Mutating a nanobody against a YwpF-like protein

The target is a YwpF-like protein from Anoxybacillus, possibly a single domain of it: MKTFKLVALTLLHEQKQDIPLIDGLIINKEDENKQWLIEAYVEQTYRELFTSLKESGATFDALVTISRKTNDPAHVRATVRSITIMSERMSVLMDATLVKRSNLAEVVLEDLVHRGLHGETLLQQFKEHMHTKRG

The starting nanobody, numbered sequentially along its chain, is: QVQLQESGGGLVQAGGSLRLSCAASGTISKILIMGWYRQAPGKEREFVATITRRGATDYADSVKGRFTISRDNAKNTVYLQMNSLKPEDTAVYYCAVILYFDDELSYWGQGTQVTVSS

Predicted starting complex, target first:
């Protein structure tokens, strides 16, 4: 079992949503399932969003940035396991699996096509998503 | 350094209950993860349960619904309530902690024996 600091979280559910983190923790269980646990500590303004994801049982894609904000984000496929309300804030626990780079290309392409992109615009946006710039 | 003091193990009949405790000493501030692992004779050490500082829990499938992990951050103590015990729960139970981000399980207790008779 290894831990990492979660420093950025972006949901790829219906639309791209950057989720401001008060704090974040990633747990790699290092088990046969290669499953991660992600604990996001966030403002309660996101309660309806995460409650909807939990109640629907939806599997969603997300980008998680680990340790330093300048690192390339990792792509995970996640579900919400639990939400714990703590005064004006909440802790969201998610089950996640790392999406390999080949699967990432499919997710990015499907998202761009779903948004109505095609032709050279689609290709340009796809290349930019697959080639993350570092500042 | 961190020392881990486990207690609560013993012999119990199948269907019975035990409560394990583990107190961490030598830490000044917060512990990121506290958890329990177990090792049966001739088997590898396996995950049982973890709890984060903010109370998020995770369980091995084999113990879900029967075991409950909790912690008292003020006392740096983790508990494992084990109900509906089965003979296959027989093992040495180890307390373990992670103190820092970007780290792994680095502090282990000596273990406490749990024996479940049929």
């Amino acid at each position: 079992m290894k831990t990492f600091k979660l420093v950025a979280l972006t949901l790829l559910h219906e639309q791209k949503q950057d989720i401001p983190l008060i704090d974040g923790l990633i747990i790699n269980k290092e088990d046969e399932n290669k499953q991660w646990l992600i604990e996001a500590y966030v403002e309660q303004t996101y309660r309806e969003l995460f409650t909807s994801l939990k109640e629907s049982g939806a599997t969603f894609d997300a980008l998680v940035t680990i340790s330093r904000k300048t690192n390339d984000p990792a792509h995970v496929r996640a579900t919400v396991r639990s939400i714990t309300i703590m005064s004006e804030r909440m802790s969201v626990l998610m089950d996640a699996t790392l999406v390999k780079r080949s699967n990432l290309a499919e997710v990015v392409l499907e998202d761009l096509v779903h948004r109505g992109l095609h032709g050279e615009t689609l290709l340009q946006q796809f290349k930019e998503h697959m080639h993350t710039k570092r500042g | 350094q961190v020392q881990l003091q486990e207690s609560g193990g013993g012999l119990v009949q199948a269907g019975g209950s035990l409560r394990l405790s583990c107190a961490a000493s030598g830490t000044i501030s917060k512990i990121l993860i506290m958890g329990w692992y177990r090792q049966a004779p001739g088997k590898e050490r396996e995950f049982v349960a973890t709890i984060t500082r903010r109370g998020a829990t995770d369980y091995a499938d084999s113990v879900k619904g029967r075991f409950t992990i909790s912690r008292d951050n003020a006392k740096n103590t983790v508990y494992l309530q084990m109900n509906s015990l089965k003979p296959e729960d027989t093992a040495v139970y180890y307390c373990a902690v992670i103190l820092y981000f970007d780290d792994e399980l680095s502090y282990w207790g000596q273990g406490t024996q749990v024996t479940v008779s049929s």

All structures and outcomes here are computed predictions, not laboratory measurements.

1. The first variant carries Arg54Tyr, in the nanobody's CDR2 loop. Arg54 forms a salt bridge with the target's Asp23 and lies against its Tyr41 and Met86. The variant is predicted to bind better and becomes the parent sequence. Tyr54 reaches Asp23 with a hydrogen bond and packs against target residues Asp23, Glu39, Tyr41 and Met86. A broad ring with a polar tip probably suits this partly polar, partly hydrophobic surface well enough to outweigh both the lost salt bridge and a lost backbone hydrogen bond between the binder's Leu105 and the target's Met1.

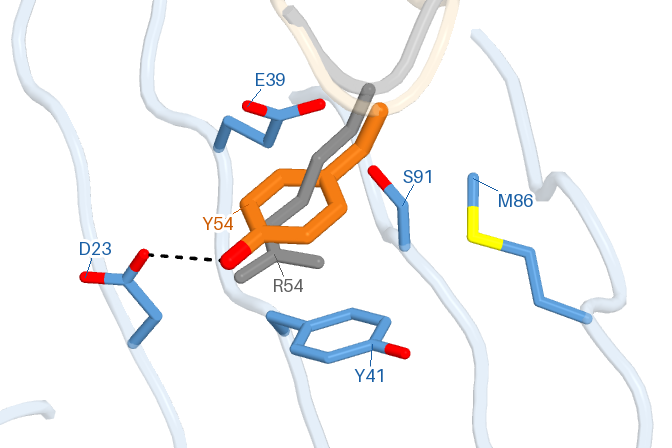
Arg54Tyr beside Asp23, Glu39, Tyr41 and Met86, with the old side chain in gray, the new one in orange and target residues in blue. Here and below, any dashes link polar atoms that lie close in one sampled model; the text follows the consensus of the predictions, so the two can differ.

2. Phe101Trp enlarges an aromatic side chain in CDR3, where Phe101 rests on the target's Phe4, Lys5 and Leu25. The modelled interaction gets weaker, so Phe101 stays. Trp101 touches the same residues, while elsewhere the binder's Asp102 gains contact with target Phe4 and its Phe47 loses contact with target Met1. These shifts do not clearly explain the result, though the larger double ring may fit the site less comfortably.

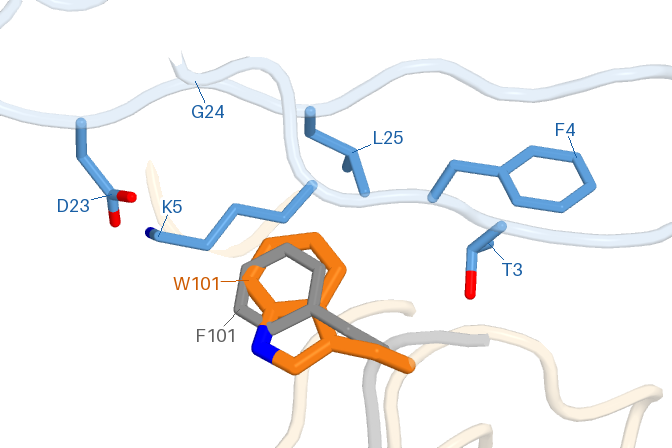
Phe101Trp with the target's Phe4, Lys5, Asp23 and Leu25.

3. Glu104Asp shortens an acidic CDR3 side chain that lies against the target's Lys2. Predicted affinity is essentially unchanged, and the parent sequence keeps Glu104. The aspartate only grazes target Met1 and Lys2. Since loosening this contact costs nothing evident, it probably contributes little.

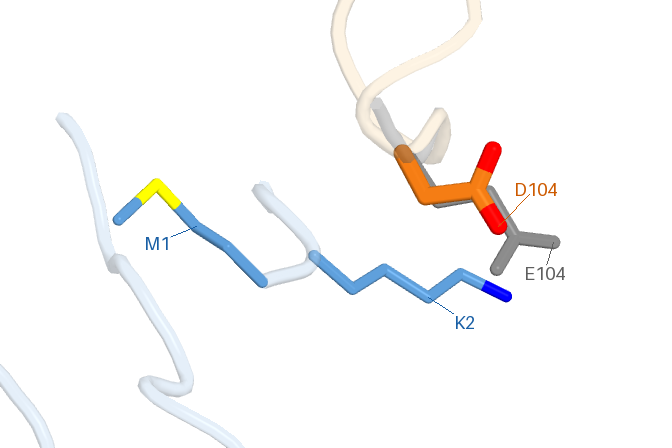
Glu104Asp with the target's Met1 and Lys2.

4. Asp58Arg reverses a charge in CDR2. Asp58 makes salt bridges with the target's Lys29 and Arg81 and also touches its Leu37. The result is a large predicted loss, and the mutation is discarded. The variant has no reliable modelled placement on the target, so its contacts cannot be described. The likely cause is electrostatic: a long, positive side chain would face the basic residues that the aspartate paired with, turning attraction into repulsion.

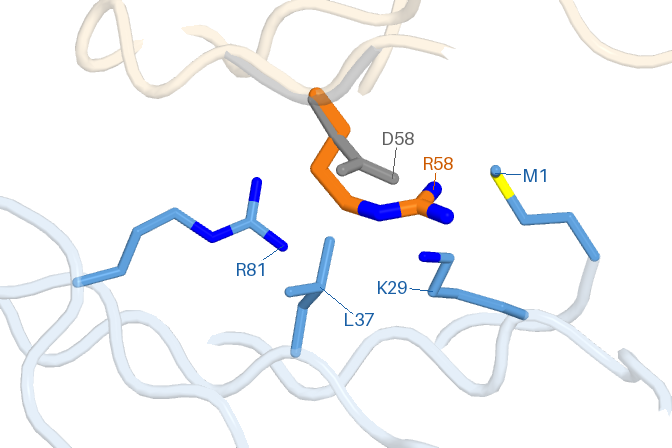
Asp58Arg overlaid on the parent's pose, with the target's Lys29, Leu37 and Arg81.

5. Phe101Leu replaces the ring that sits on target Phe4, Lys5 and Leu25 with a branched aliphatic group. This variant is predicted to bind far worse, and Phe101 again remains. No dependable pose emerges. Hydrophobic character alone appears insufficient here, perhaps because leucine lacks the reach and flat face of an aromatic ring.

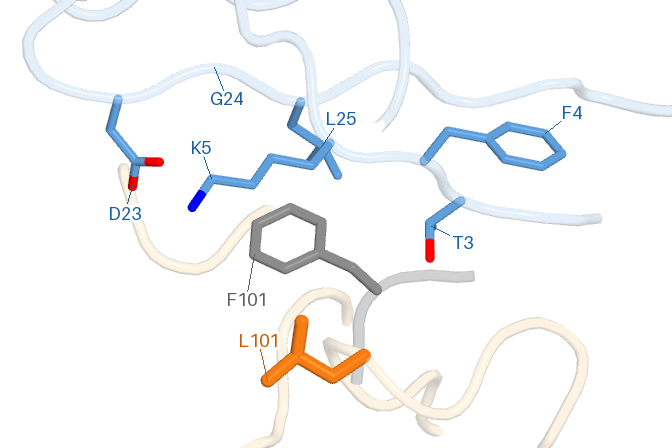
Phe101Leu overlaid on the parent's pose, with the target's Phe4, Lys5 and Leu25.

6. Phe101Tyr adds a hydroxyl to the same ring, whose target partners are still Phe4, Lys5 and Leu25. The mutation is predicted to boost binding and joins Tyr54 in the parent sequence. Tyr101 stays against Lys5 and Leu25 and forms a new hydrogen bond to target Asp23. Some packing drops out of this model: position 101 no longer touches Phe4, and the binder's Ile33, Phe47 and Thr52 lose contact with target Thr3, Met1 and Leu25, respectively. The benefit probably comes from keeping a ring of phenylalanine's size while offering the carboxylate of Asp23 another donor.

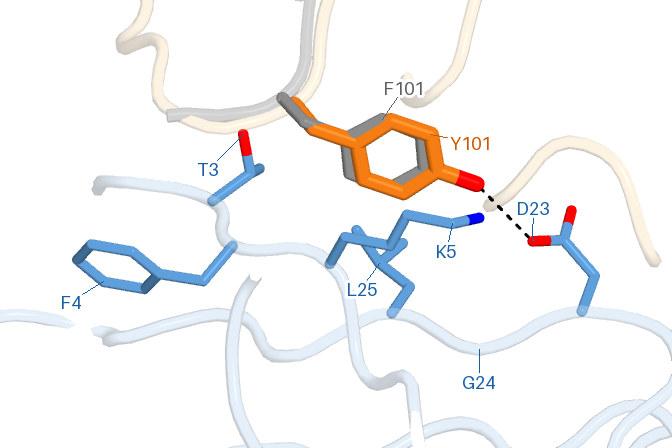
Phe101Tyr with the target's Phe4, Lys5, Asp23 and Leu25.

7. Asp103Gln puts a longer, neutral side chain at a CDR3 position that hydrogen bonds to the target's Thr3 through backbone atoms. The modelled interaction is about as strong as before, and the mutation is not carried forward. Gln103 preserves the bond between the two main chains, although an additional bond to Thr3 disappears. Elsewhere, binder Thr52 regains target Leu25 and binder Leu105 loses target Met1. Because the surviving bond needs no particular side chain, it makes sense that the position tolerates this swap.

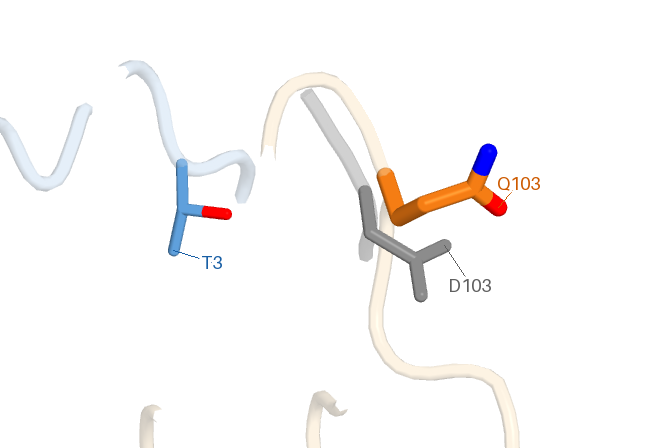
Asp103Gln with the target's Thr3.

8. Glu104Asp returns, now in a parent sequence that contains Tyr101. Glu104 still lies against the target's Lys2. Once more there is no clear predicted gain or loss, and Glu104 is retained. Here Asp104 sits near the like charge of target Glu30, and the binder loses hydrogen bonds from Asp102 to target Ser67 and from Asp103 to target Thr3. These changes look unfavorable, so the neutral outcome suggests that they involve minor parts of the interface.

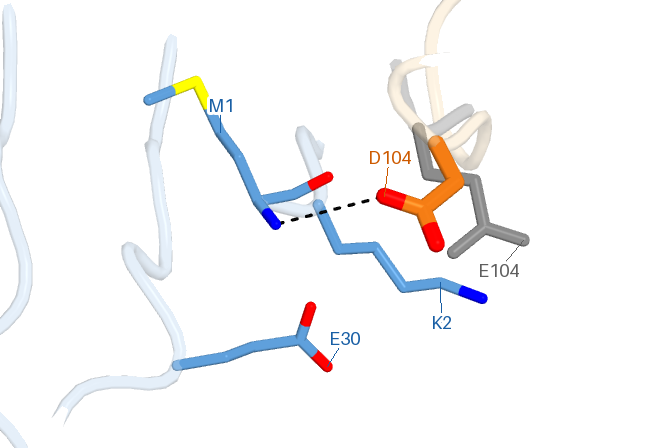
Glu104Asp with the target's Met1, Lys2 and Glu30.

9. Tyr101Glu substitutes an acid for the ring that packs on target Lys5 and Leu25 and hydrogen bonds to target Asp23. Predicted affinity decreases sharply, so the parent sequence keeps Tyr101. The model cannot settle on a bound arrangement. Glutamate might in principle pair with Lys5, but it removes the aromatic surface and would bring negative charge toward Asp23, and both effects plausibly count against it.

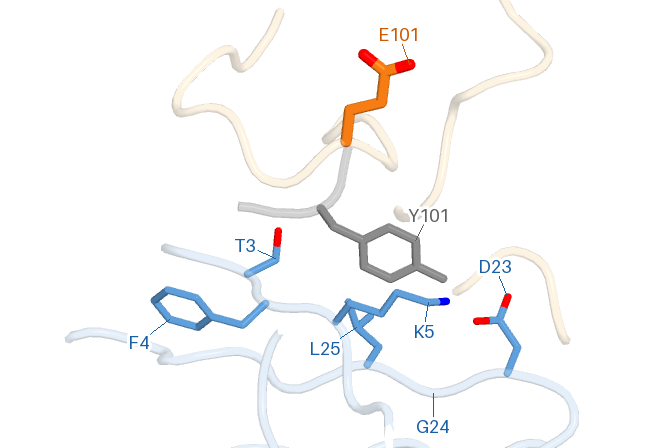
Tyr101Glu with the target's Lys5, Asp23 and Leu25.

10. Thr52Ser removes a methyl group in CDR2, where Thr52 both hydrogen bonds to and packs against the target's Glu39. The mutation is predicted to diminish binding and is dropped. Ser52 keeps the hydrogen bond but not the packing. The binder's Tyr54 also loses contact with target Met86, while its Leu32 and Ala56 pick up target Leu25 and Glu39, respectively. Threonine's methyl group may fill space and help hold the loop in position, which a hydroxyl alone would not do.

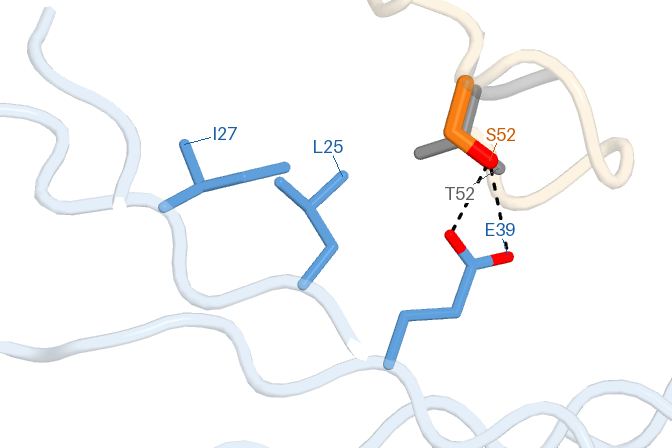
Thr52Ser with the target's Leu25, Ile27 and Glu39.

11. Tyr54Ala cuts back to a methyl group the CDR2 side chain that hydrogen bonds to target Asp23 and covers Glu39, Tyr41 and Met86. The modelled interaction gets much weaker, and Tyr54 stays. Ala54 makes only glancing contact with Glu39 and Met86, and renewed packing between binder Thr52 and target Leu25 does not make up the difference. Position 54 seems to need a side chain large enough to span this patch and reach Asp23, as arginine does and tyrosine apparently does better.

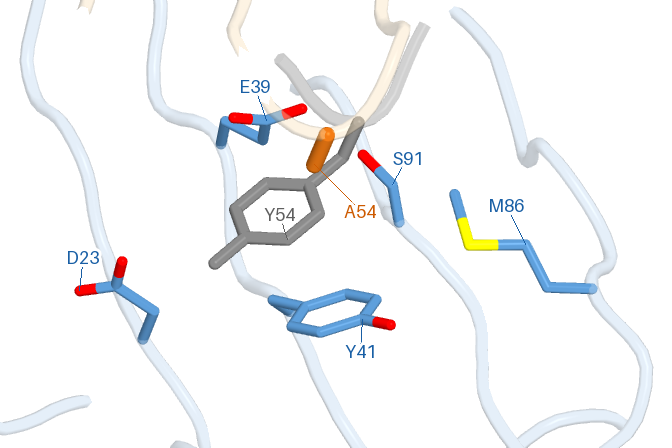
Tyr54Ala with the target's Asp23, Glu39, Tyr41 and Met86.

12. Asp102Asn neutralizes a CDR3 residue with little change in shape. Asp102 shares a main-chain hydrogen bond with the target's Thr3 and also bonds to its Ser67. The variant is predicted to bind about as well as the parent sequence, which keeps Asp102. Asn102 holds the main-chain pairing and trades the Ser67 bond for a further backbone-mediated bond to Thr3. As at position 103, backbone placement appears to matter more than charge.

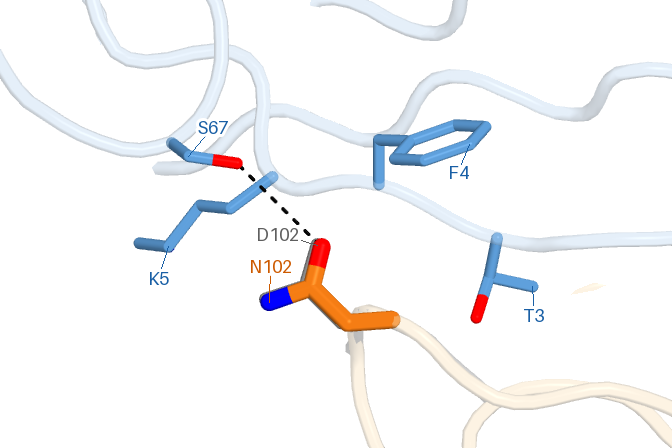
Asp102Asn with the target's Thr3 and Ser67.

13. Ala56Gln lengthens a small CDR2 side chain whose only target contact is Leu93. Predicted affinity increases, and Gln56 enters the parent sequence alongside Tyr54 and Tyr101. The glutamine packs against target Glu39, Ser82, Ser91 and Leu93, and it hydrogen bonds to both the backbone and the side chains of the two serines. An amide can donate and accept hydrogen bonds, so it probably satisfies polar groups on these target strands that alanine could neither reach nor pair with.

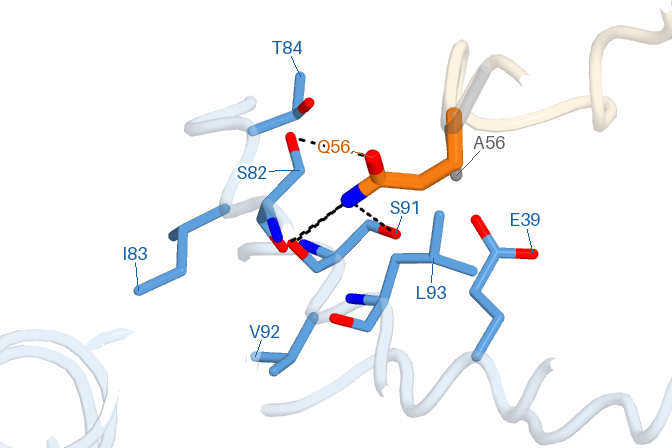
Ala56Gln with the target's Glu39, Ser82, Ser91 and Leu93.

14. Tyr101Asp places a short acid at position 101. In the current parent sequence, Tyr101 touches target Phe4, Lys5 and Leu25 and hydrogen bonds to target Asp23. This is a predicted loss, so the tyrosine is kept. Asp101 makes no consistent contact with the target, and its binder neighbors Tyr100 and Asp102 lose backbone hydrogen bonds to target Thr3. The ring may therefore do two jobs, making contacts of its own and holding CDR3 where its backbone can pair with the target.

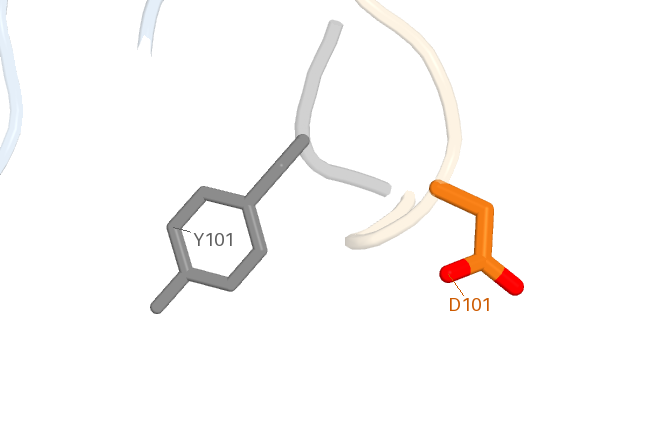
Tyr101Asp, with the parent binder overlaid on the variant's pose.

15. Tyr100Ser removes the ring from the adjacent CDR3 position, which engages the target through a backbone hydrogen bond to Thr3. Predicted binding holds steady, and the mutation is not adopted. Ser100 makes the same bond, so the ring at position 100 seems to add little. Neighboring tyrosines can thus have very different roles, depending on whether the side chain or the backbone meets the target.

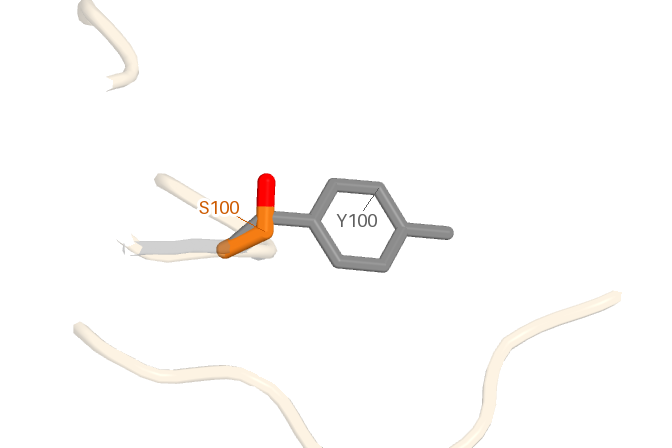
Tyr100Ser in the binder's CDR3 loop.

16. Leu105Met exchanges one hydrophobic side chain for a more flexible one in CDR3, where Leu105 leans on the target's Met1. The modelled interaction gets neither clearly stronger nor weaker, and Leu105 stays. Met105 also packs on Met1, while binder Gln56 loses its packing against target Ser82. Either side chain appears able to supply the nonpolar contact at the start of the target chain.

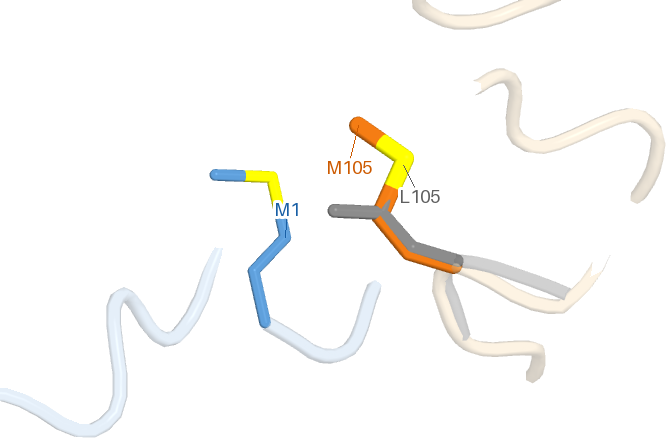
Leu105Met with the target's Met1.

The best design combines Arg54Tyr, Phe101Tyr and Ala56Gln. It has a confidently modelled interface and is predicted to bind far better than the starting nanobody. Its sequence is: QVQLQESGGGLVQAGGSLRLSCAASGTISKILIMGWYRQAPGKEREFVATITRYGQTDYADSVKGRFTISRDNAKNTVYLQMNSLKPEDTAVYYCAVILYYDDELSYWGQGTQVTVSS

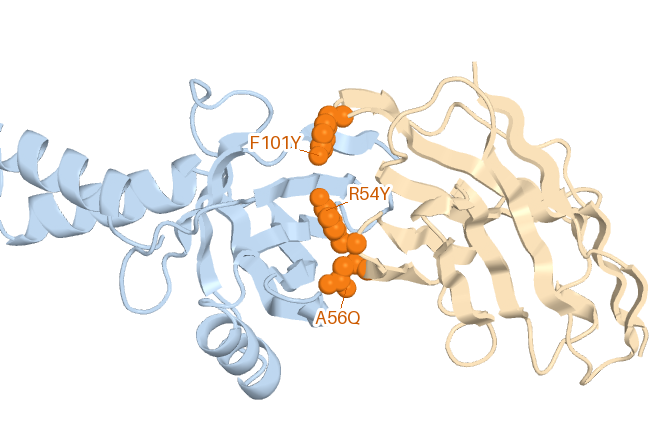
The whole final complex, with the target in pale blue, the binder in pale orange and the side chains that differ from the start as orange spheres.

Against this target, the predictions favor tyrosines at binder positions 54 and 101, each combining ring packing with a hydrogen bond to target Asp23, which also forms a salt bridge with binder Arg53 in the final model. Tyr54 covers target Glu39, Tyr41 and Met86, while Tyr101 lies on target Phe4, Lys5 and Leu25. In CDR2 they also favor threonine at 52 against target Glu39, glutamine at 56 to reach target Ser82 and Ser91, and aspartate at 58 facing target Lys29 and Arg81.

Binder positions 100, 102 and 103 hold target Thr3 mainly through their backbones, and like 104 and 105 they accept the substitutions tried without a clear predicted change. The mutations the predictions argue against are reversing the charge at 58, trimming 52 or 54, and replacing the single aromatic ring at 101 with a bulkier ring, an aliphatic group or an acid.